# Designing a minibinder against a Mesorhizobium soli phosphohydrolase

A surface that mixes oily and charged side chains poses a double problem. A binder has to cover the nonpolar groups to shed water, yet burying a charge without a partner costs energy. Our target, a metal-dependent phosphohydrolase from Mesorhizobium soli, presents such a mixture across its helices and loops.

Target sequence: MTLFEKALSIALAAHLGQIGHDGREYVRHVLRVAAAVSSANEELIALLHDVPEKSNVTIDQLRAEGFPFQVVDAVDALTRRDQEDYLEFVKRAASNPSALPVKIADLRDNLAATEGTEGAEKYERALQLLGIEPNPNVNSRSR

Starting minibinder, 64 residues: QKKSKLKKQIIKALLKFFKRFFAHNSKKSERYDKMKEEFEKLFDDDDDDITVDDLFDIYEKYKK

In silico complex, binder last:
């Protein structure tokens, strides 16, 4: 079993029965984020990025699975702490070079899934904080 | 290209994962084979139009 297959299996099991912003299976969001990143490590990070936050699988358990330390450290950076301010979390996650591309893809997917709702504002603010366009193929009006 | 390569990895891993929900009897094994065939047709038809949601929609079609 490759590391990619292992990460995907963990994510599919961890997110079973969870519902995303669009009312569909949450793991669809996870897979779209994985499809939006470039490197093999980024793909692993993307597949695992919400596993500790949304399941009983811990960072320590991910370390025991044999993923590279860089991957697990990035997943840890992408896991919001108790009582952590959201924009402070975004800044902290973005400071990890391996987590940054995954966080951008995550924000873009969440923004797309909440477009036209009040929920979109927090993702817009997070992308603006990072100086990132929401989606390079779908530009907001520049005015 | 890169998007096409990641799609193939996702499809292969999803097929292995989904197989565990079909492997209980010969009738379910037949539905898995039909789902697999439909997944494989997506490889042949178009590299850029296939989404994660398309893959799950196919799975749901054959899961029932």
């Amino acid at each position: 079993m490759t590391l990619f297959e292992k990460a995907l299996s963990i994510a599919l099991a961890a997110h079973l029965g969870q519902i995303g912003h669009d009312g569909r299976e949450y793991v669809r969001h996870v897979l779209r984020v994985a499809a939006a990143v470039s490197s093999a490590n980024e793909e692993l990070i993307a597949l695992l990025h919400d596993v500790p936050e949304k399941s009983n699988v811990t960072i320590d358990q991910l370390r025991a699975e044999g993923f590279p330390f860089q991957v697990v450290d990035a997943v840890d950076a992408l896991t919001r702490r108790d009582q952590e301010d959201y924009l402070e979390f975004v800044k902290r996650a973005a400071s990890n070079p391996s987590a940054l591309p995954v966080k951008i893809a995550d924000l873009r997917d969440n923004l797309a899934a909440t477009e036209g709702t009040e929920g979109a504002e927090k993702y817009e603010r997070a992308l603006q904080l990072l100086g990132i366009e929401p989606n390079p193929n779908v530009n907001s009006r520049s005015r | 290209q890169k998007k096409s390569k990641l799609k193939k990895q996702i499809i292969k891993a999803l097929l292995k994962f989904f197989k565990r929900f079909f492997a209980h009897n010969s009738k379910k094994s037949e539905r898995y084979d039909k789902m697999k065939e439909e997944f494989e047709k997506l490889f042949d038809d178009d590299d850029d139009d296939i989404t994660v949601d398309d893959l799950f929609d196919i799975y749901e079609k054959y899961k029932k």

All structures and binding outcomes here are computed, and none is measured. The starting design has no reliably modelled position on the target. Each step makes substitutions in the parent sequence, meaning the best design so far, and is judged against it. Substitutions are always in the binder.

## Step 1: L6P + F17Y + D53K + F56Y

For complex formation, L6P + F17Y + D53K + F56Y brings a predicted loss. Neither design settles convincingly on the target, so contacts cannot explain the difference. Proline generally disrupts helices and may do so in the binder's helix 1, but its effect is not isolated. The starting design remains the parent sequence.

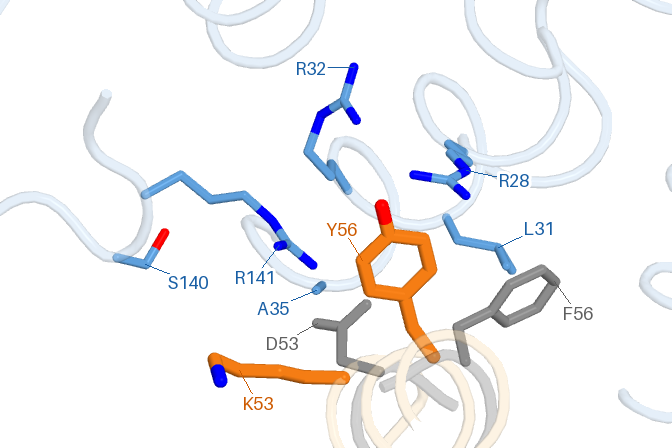
F56Y and D53K near target Arg28, Leu31 and Arg32, with the old binder laid onto the new pose, old side chains in gray, new ones in orange and target residues in blue. Dashes in these pictures mark polar contacts in a single prediction; the description keeps to bonds found in a majority of the models.

## Step 2: Q9F + D53N + F56D

Against the target, Q9F + D53N + F56D is predicted to make a worse binder. Helix 1 gains an aromatic ring, while helix 3 loses one and has an acidic group relocated. Again there is no trustworthy pose to interpret, and the substitutions are dropped.

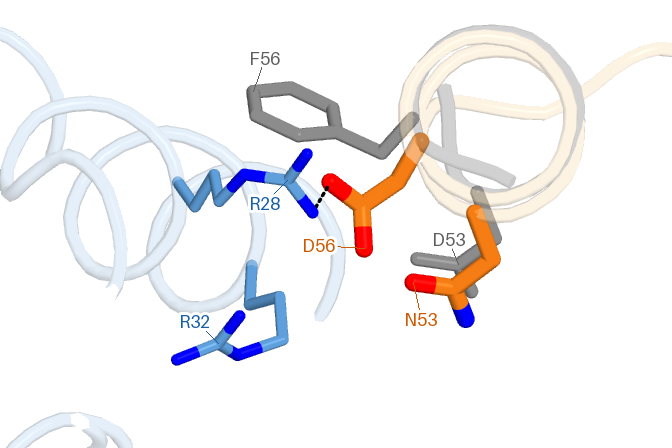
F56D and D53N near target Arg28 and Arg32, with the old binder laid onto the new pose.

## Step 3: F17Y

The modelled interaction between the target and the F17Y variant benefits. A well-defined pose appears, with Tyr17 of the binder's helix 1 resting against target Leu12. Tyrosine keeps a ring suited to leucine and adds a hydroxyl that tolerates water, which may suit a partly exposed position. No hydrogen bond to the target accounts for the gain, so that reading is tentative. F17Y enters the parent sequence.

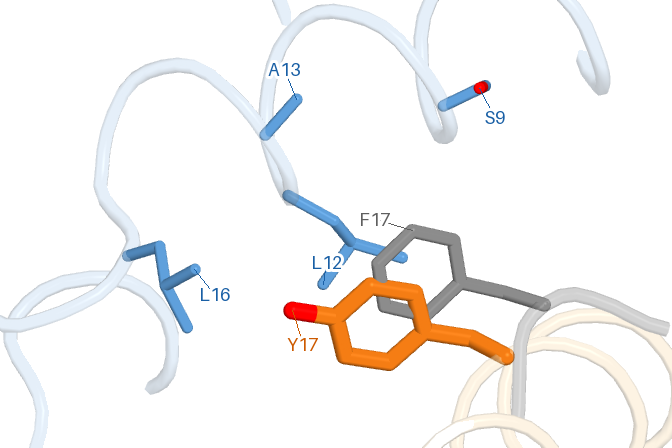
F17Y beside target Ser9, Leu12, Ala13 and Leu16.

## Step 4: I10V + A13G + D53Q + F56E

With I10V + A13G + D53Q + F56E, predicted binding goes down. In the parent sequence, helix 1 sets Ile10 against target Phe4 and Ala13 against target Leu8. On helix 3, Asp53 forms salt bridges with target Arg24, Arg28 and Arg32, while Phe56 lies across target Val27, Arg28 and Leu31.

The variant has no dependable pose. It shrinks nonpolar side chains, neutralizes an acid and replaces a ring with a charge, so blame cannot be assigned. None of it is kept.

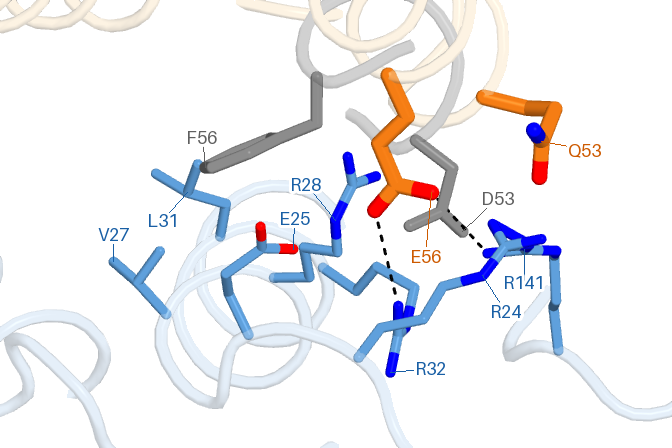
F56E and D53Q with target Arg24, Val27, Arg28, Leu31 and Arg32.

## Step 5: F21H + D53E + F56L + D57W

The F21H + D53E + F56L + D57W variant is computed to perform worse than the parent sequence, and its placement becomes uncertain. Binder Phe21 only grazed target Leu16, whereas Asp53, Phe56 and Asp57 all engaged target Arg28, the two acids through salt bridges. Disturbing that cluster is a plausible cause, though these substitutions cannot be separated. The parent sequence stands.

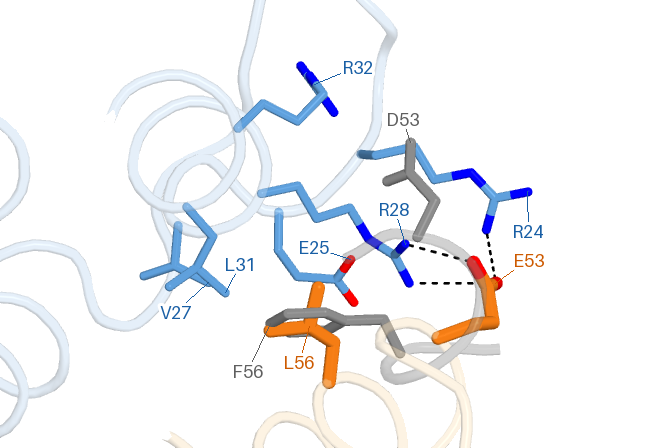
F56L and D53E with target Arg24, Val27, Arg28, Leu31 and Arg32.

## Step 6: L6F

L6F is predicted to enhance affinity. Leu6, in the binder's helix 1, only brushed target Ala35. Phe6 packs against target Phe4, Ala34, Ala35 and Glu43, suggesting that the broader ring covers surface the leucine could not reach.

The pose also shifts. Binder Lys2 now hydrogen-bonds to the backbone of target Val37 and lies against Ser38 and Glu43, so part of the gain may arise away from the substituted position. L6F is carried forward.

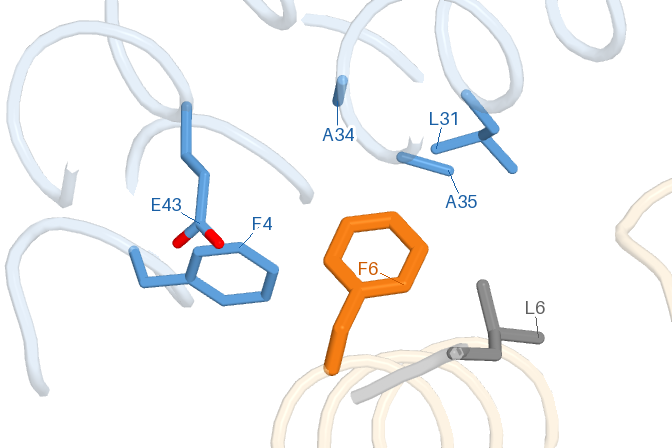
L6F with target Phe4, Leu31, Ala34, Ala35 and Glu43, with the old binder laid onto the new pose.

## Step 7: F56Q

The predicted consequence of F56Q for complex formation is a large loss. Binder Phe56 covered target Val27, Arg28 and Leu31, and with glutamine there the model no longer places the binder reliably. A ring can lie against both branched hydrocarbons and the flank of an arginine, a job that a flexible, polar amide probably does poorly. Phe56 stays.

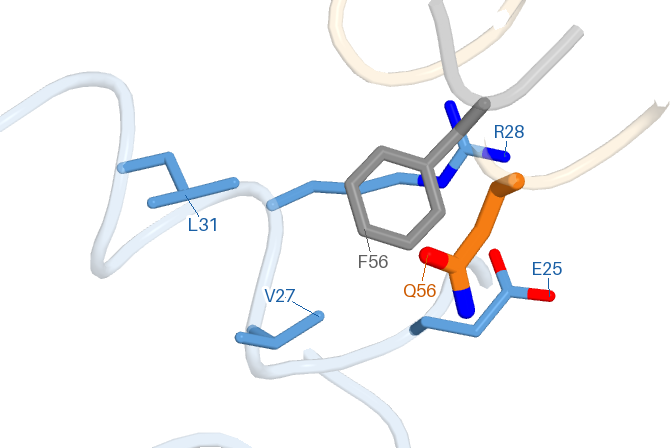
F56Q with target Glu25, Val27, Arg28 and Leu31.

## Step 8: D53E

D53E makes for a worse binder in the model. In the current pose, binder Asp53 pairs with target Arg28 and Arg32. Glu53 keeps these salt bridges and reaches Arg24 too, but it also approaches the like charge of target Asp22. Elsewhere, binder Lys2 loses its hydrogen bond to target Val37 and its contacts with Glu43.

The longer acid may introduce repulsion and nudge the binder out of register. An added salt bridge has to be weighed against the whole interface, and Asp53 is retained.

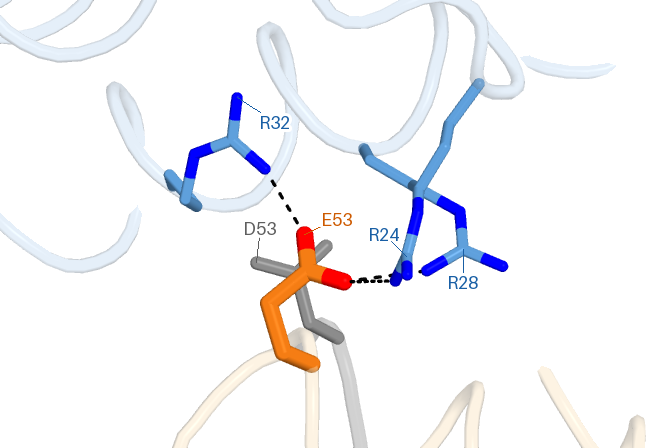
D53E with target Arg24, Arg28 and Arg32.

## Step 9: F56E

The predicted interaction between the target and the F56E variant suffers greatly. The binder's packing against target Val27, Arg28 and Leu31 gives way to an ill-defined pose. An acid might seem attractive beside Arg28, but it offers little to the valine and leucine. Together with step 7, this suggests that nonpolar coverage matters more here than charge pairing. The substitution is discarded.

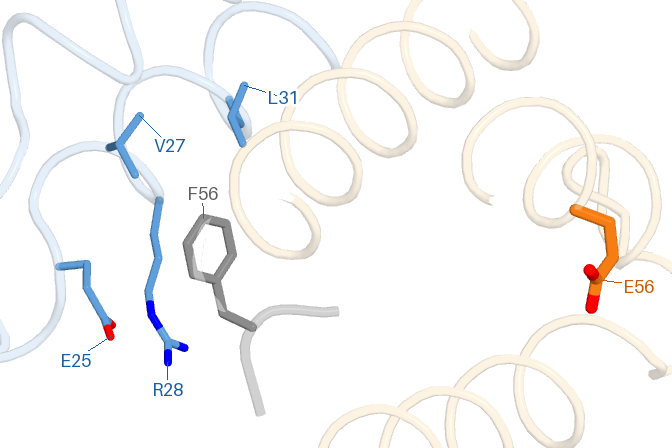
F56E with target Glu25, Val27, Arg28 and Leu31, with the variant laid onto the earlier design's pose.

## Step 10: D57Y

With D57Y, expected binding goes down sharply. Asp57, on the binder's helix 3, formed salt bridges with target Arg24 and Arg28, and the tyrosine variant has no reliable pose. Although it adjoins Phe56, this position seems to need different chemistry, a compact negative group facing the arginines. Lost charge and added bulk could both contribute. Asp57 stays.

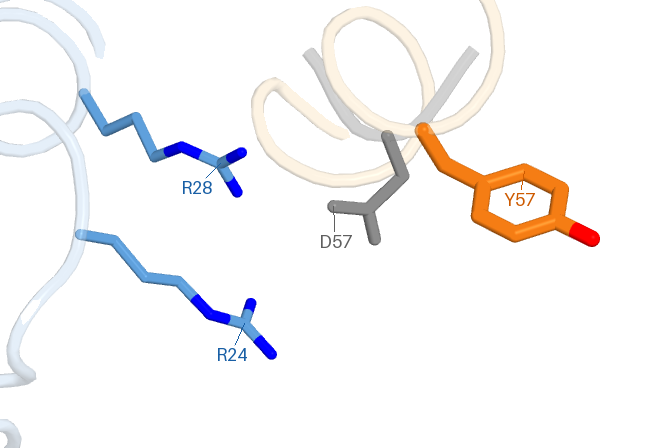
D57Y with target Arg24 and Arg28.

## Step 11: K2R + K16I + Y17F

The K2R + K16I + Y17F variant is predicted to fall below the parent sequence. Binder Lys2 hydrogen-bonded to the backbone of target Ala35 and Val37. Arg2 bonds farther along, to the backbone of Ser38 and Ser39, and keeps the salt bridge with target Glu43.

Binder position 16 has no persistent target contact in either form, and Phe17 meets target Leu12 as tyrosine did. Losing the hydroxyl would fit step 3, but the contacts identify no clear cause. The set is not kept.

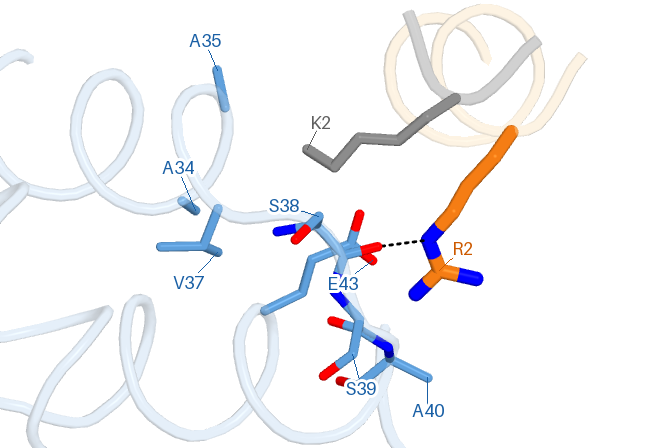
K2R with target Ala35, Val37, Ser38, Ser39, Ala40 and Glu43.

## Step 12: K2R + K5R + Q9N + I10V

The set K2R + K5R + Q9N + I10V is computed to enhance affinity. Binder Arg2 lies against target Ser38 and hydrogen-bonds to its backbone, without the lysine's bridge to Glu43. Arg5, like Lys5, makes no lasting target contact. The shorter Asn9 and Val10 both still meet target Phe4, although Val10 gives up Ile10's contact with Leu8.

Smaller side chains might let helix 1 seat more comfortably, but the contacts do not explain the gain. All four substitutions enter the parent sequence, including K2R and I10V, which earlier appeared in losing combinations.

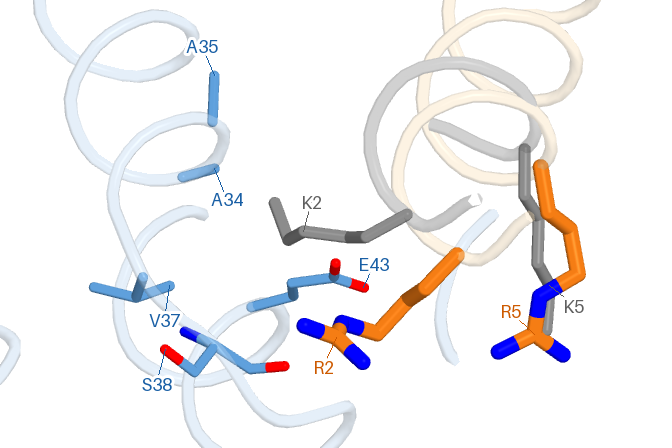
K2R and K5R with target Ala35, Val37, Ser38 and Glu43.

## Step 13: L42A

For complex formation, L42A brings a predicted loss. Position 42 lies in the binder's helix 2, and neither side chain touches the target consistently. Leucine may support the binder's own fold and so help position the other helices, but the interface contacts cannot confirm this. Leu42 is kept.

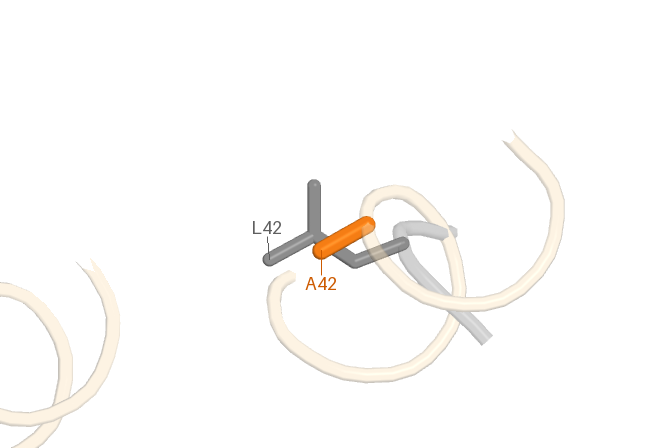
L42A, with no target residue close enough to be drawn.

## Step 14: K3M + A13G + K63M

Against the target, K3M + A13G + K63M is predicted to make a much better binder. Binder Met3 lightly touches target Ala35, where Lys3 had no stable contact. Ala13 packed against target Leu8, while Gly13 only skims Glu5 and Leu8. Position 63, in a binder loop, has no steady target contact before or after.

These small contact changes do not account for so large a gain. Removing a methyl group may allow a closer approach, and removing two lysines may ease repulsion from the target's arginines, but neither idea is tested alone. All three substitutions are carried forward.

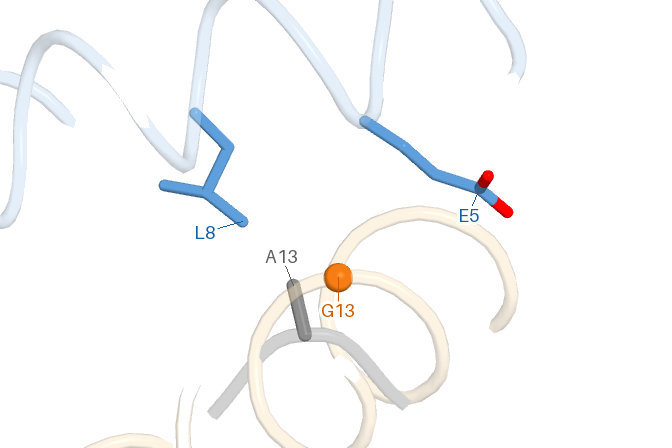
A13G with target Glu5 and Leu8.

## Step 15: Y17F + D44A + F56E

The modelled interaction with the Y17F + D44A + F56E variant suffers badly. Binder Phe17 keeps the tyrosine's contacts with target Ser9 and Leu12 and adds Ala13, while position 44 in helix 2 makes no regular target contact either way. Phe56 spanned target Glu25, Val27, Arg28 and Leu31, but Glu56 retains only Arg28.

A pose survives this time, so the missing coverage is visible. Given step 9, F56E is the likeliest main cause. The parent sequence is unchanged.

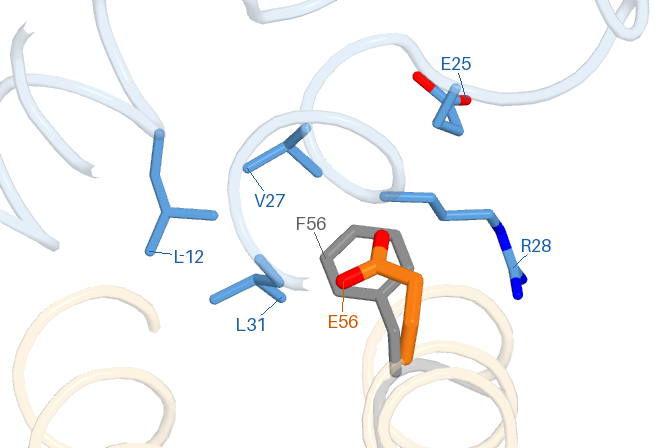
F56E with target Leu12, Glu25, Val27, Arg28 and Leu31.

## Step 16: L14M + Y17F + F56E

With L14M + Y17F + F56E, predicted binding goes down. Binder Leu14 packed against target Leu8 and Leu12, whereas Met14 only brushes these and Leu31. Phe17 again adds target Ala13. Glu56 again packs only against Arg28, and here sits near the like charge of target Glu25.

Elsewhere, binder Met3, Phe21 and Tyr59 gain packing against target Ala35, Leu16 and Leu12, respectively. This may be why the loss is smaller than in step 15, but the variant is still dropped.

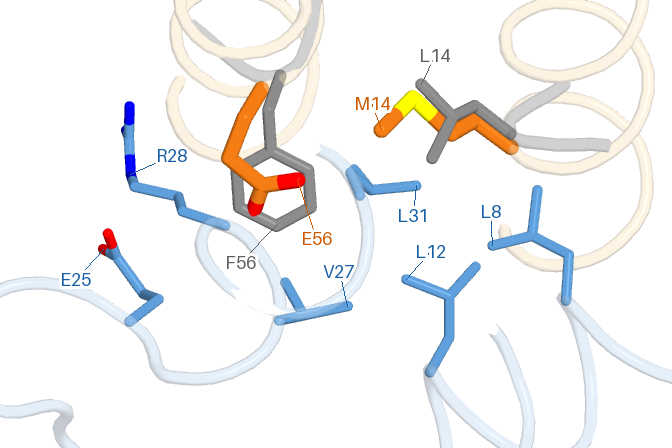
F56E and L14M with target Leu8, Leu12, Glu25, Val27, Arg28 and Leu31.

## The resulting design

The best design overall comes from step 14 and carries K2R + K3M + K5R + L6F + Q9N + I10V + A13G + F17Y + K63M. It has a confidently modelled interface and is predicted to bind far better than the start.

Final sequence: QRMSRFKKNVIKGLLKYFKRFFAHNSKKSERYDKMKEEFEKLFDDDDDDITVDDLFDIYEKYMK

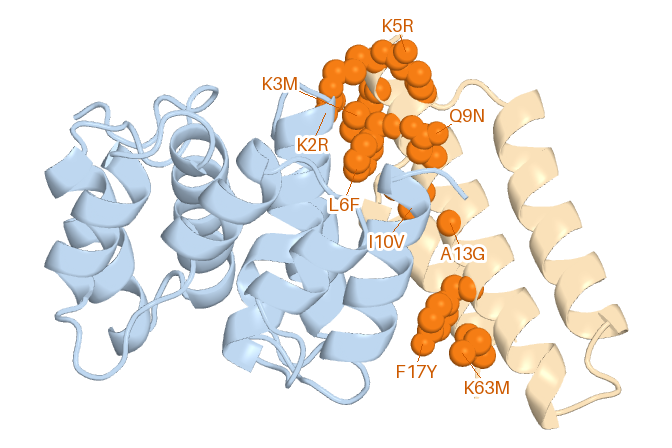
The whole final complex, with the target in pale blue, the binder in pale orange and side chains that differ from the start as orange spheres.

## What this target wants from a binder

Along the binder's helix 1, the predictions favor aromatic rings at two positions: Phe6 against target Phe4, Ala34 and Ala35, and Tyr17 against Ser9 and Leu12. Each is supported by a single substitution. Between them, binder Asn9 and Val10 meet target Phe4, and Leu14 covers Leu8 and Leu12. Small residues at positions 9, 10 and 13 are favored only as parts of combinations. In the final model, binder Arg2 hydrogen-bonds to the backbone of target Val37 and Ser38 and pairs with Glu43, while Lys16 pairs with target Glu5.

On helix 3, the predictions favor a ring flanked by short acids. Binder Phe56 covers target Val27, Arg28 and Leu31, with Val52 packing nearby against Leu31 and Arg32. Asp53 pairs with target Arg24, Arg28 and Arg32, and Asp57 with Arg28. Binder Glu60 sits near target Glu25, a possible repulsion that remains untested.

The predictions argue against glutamine or glutamate at position 56, a longer acid at 53, and a bulky neutral ring in place of Asp57. They also discourage trimming Leu42, even though it makes no steady contact with the target.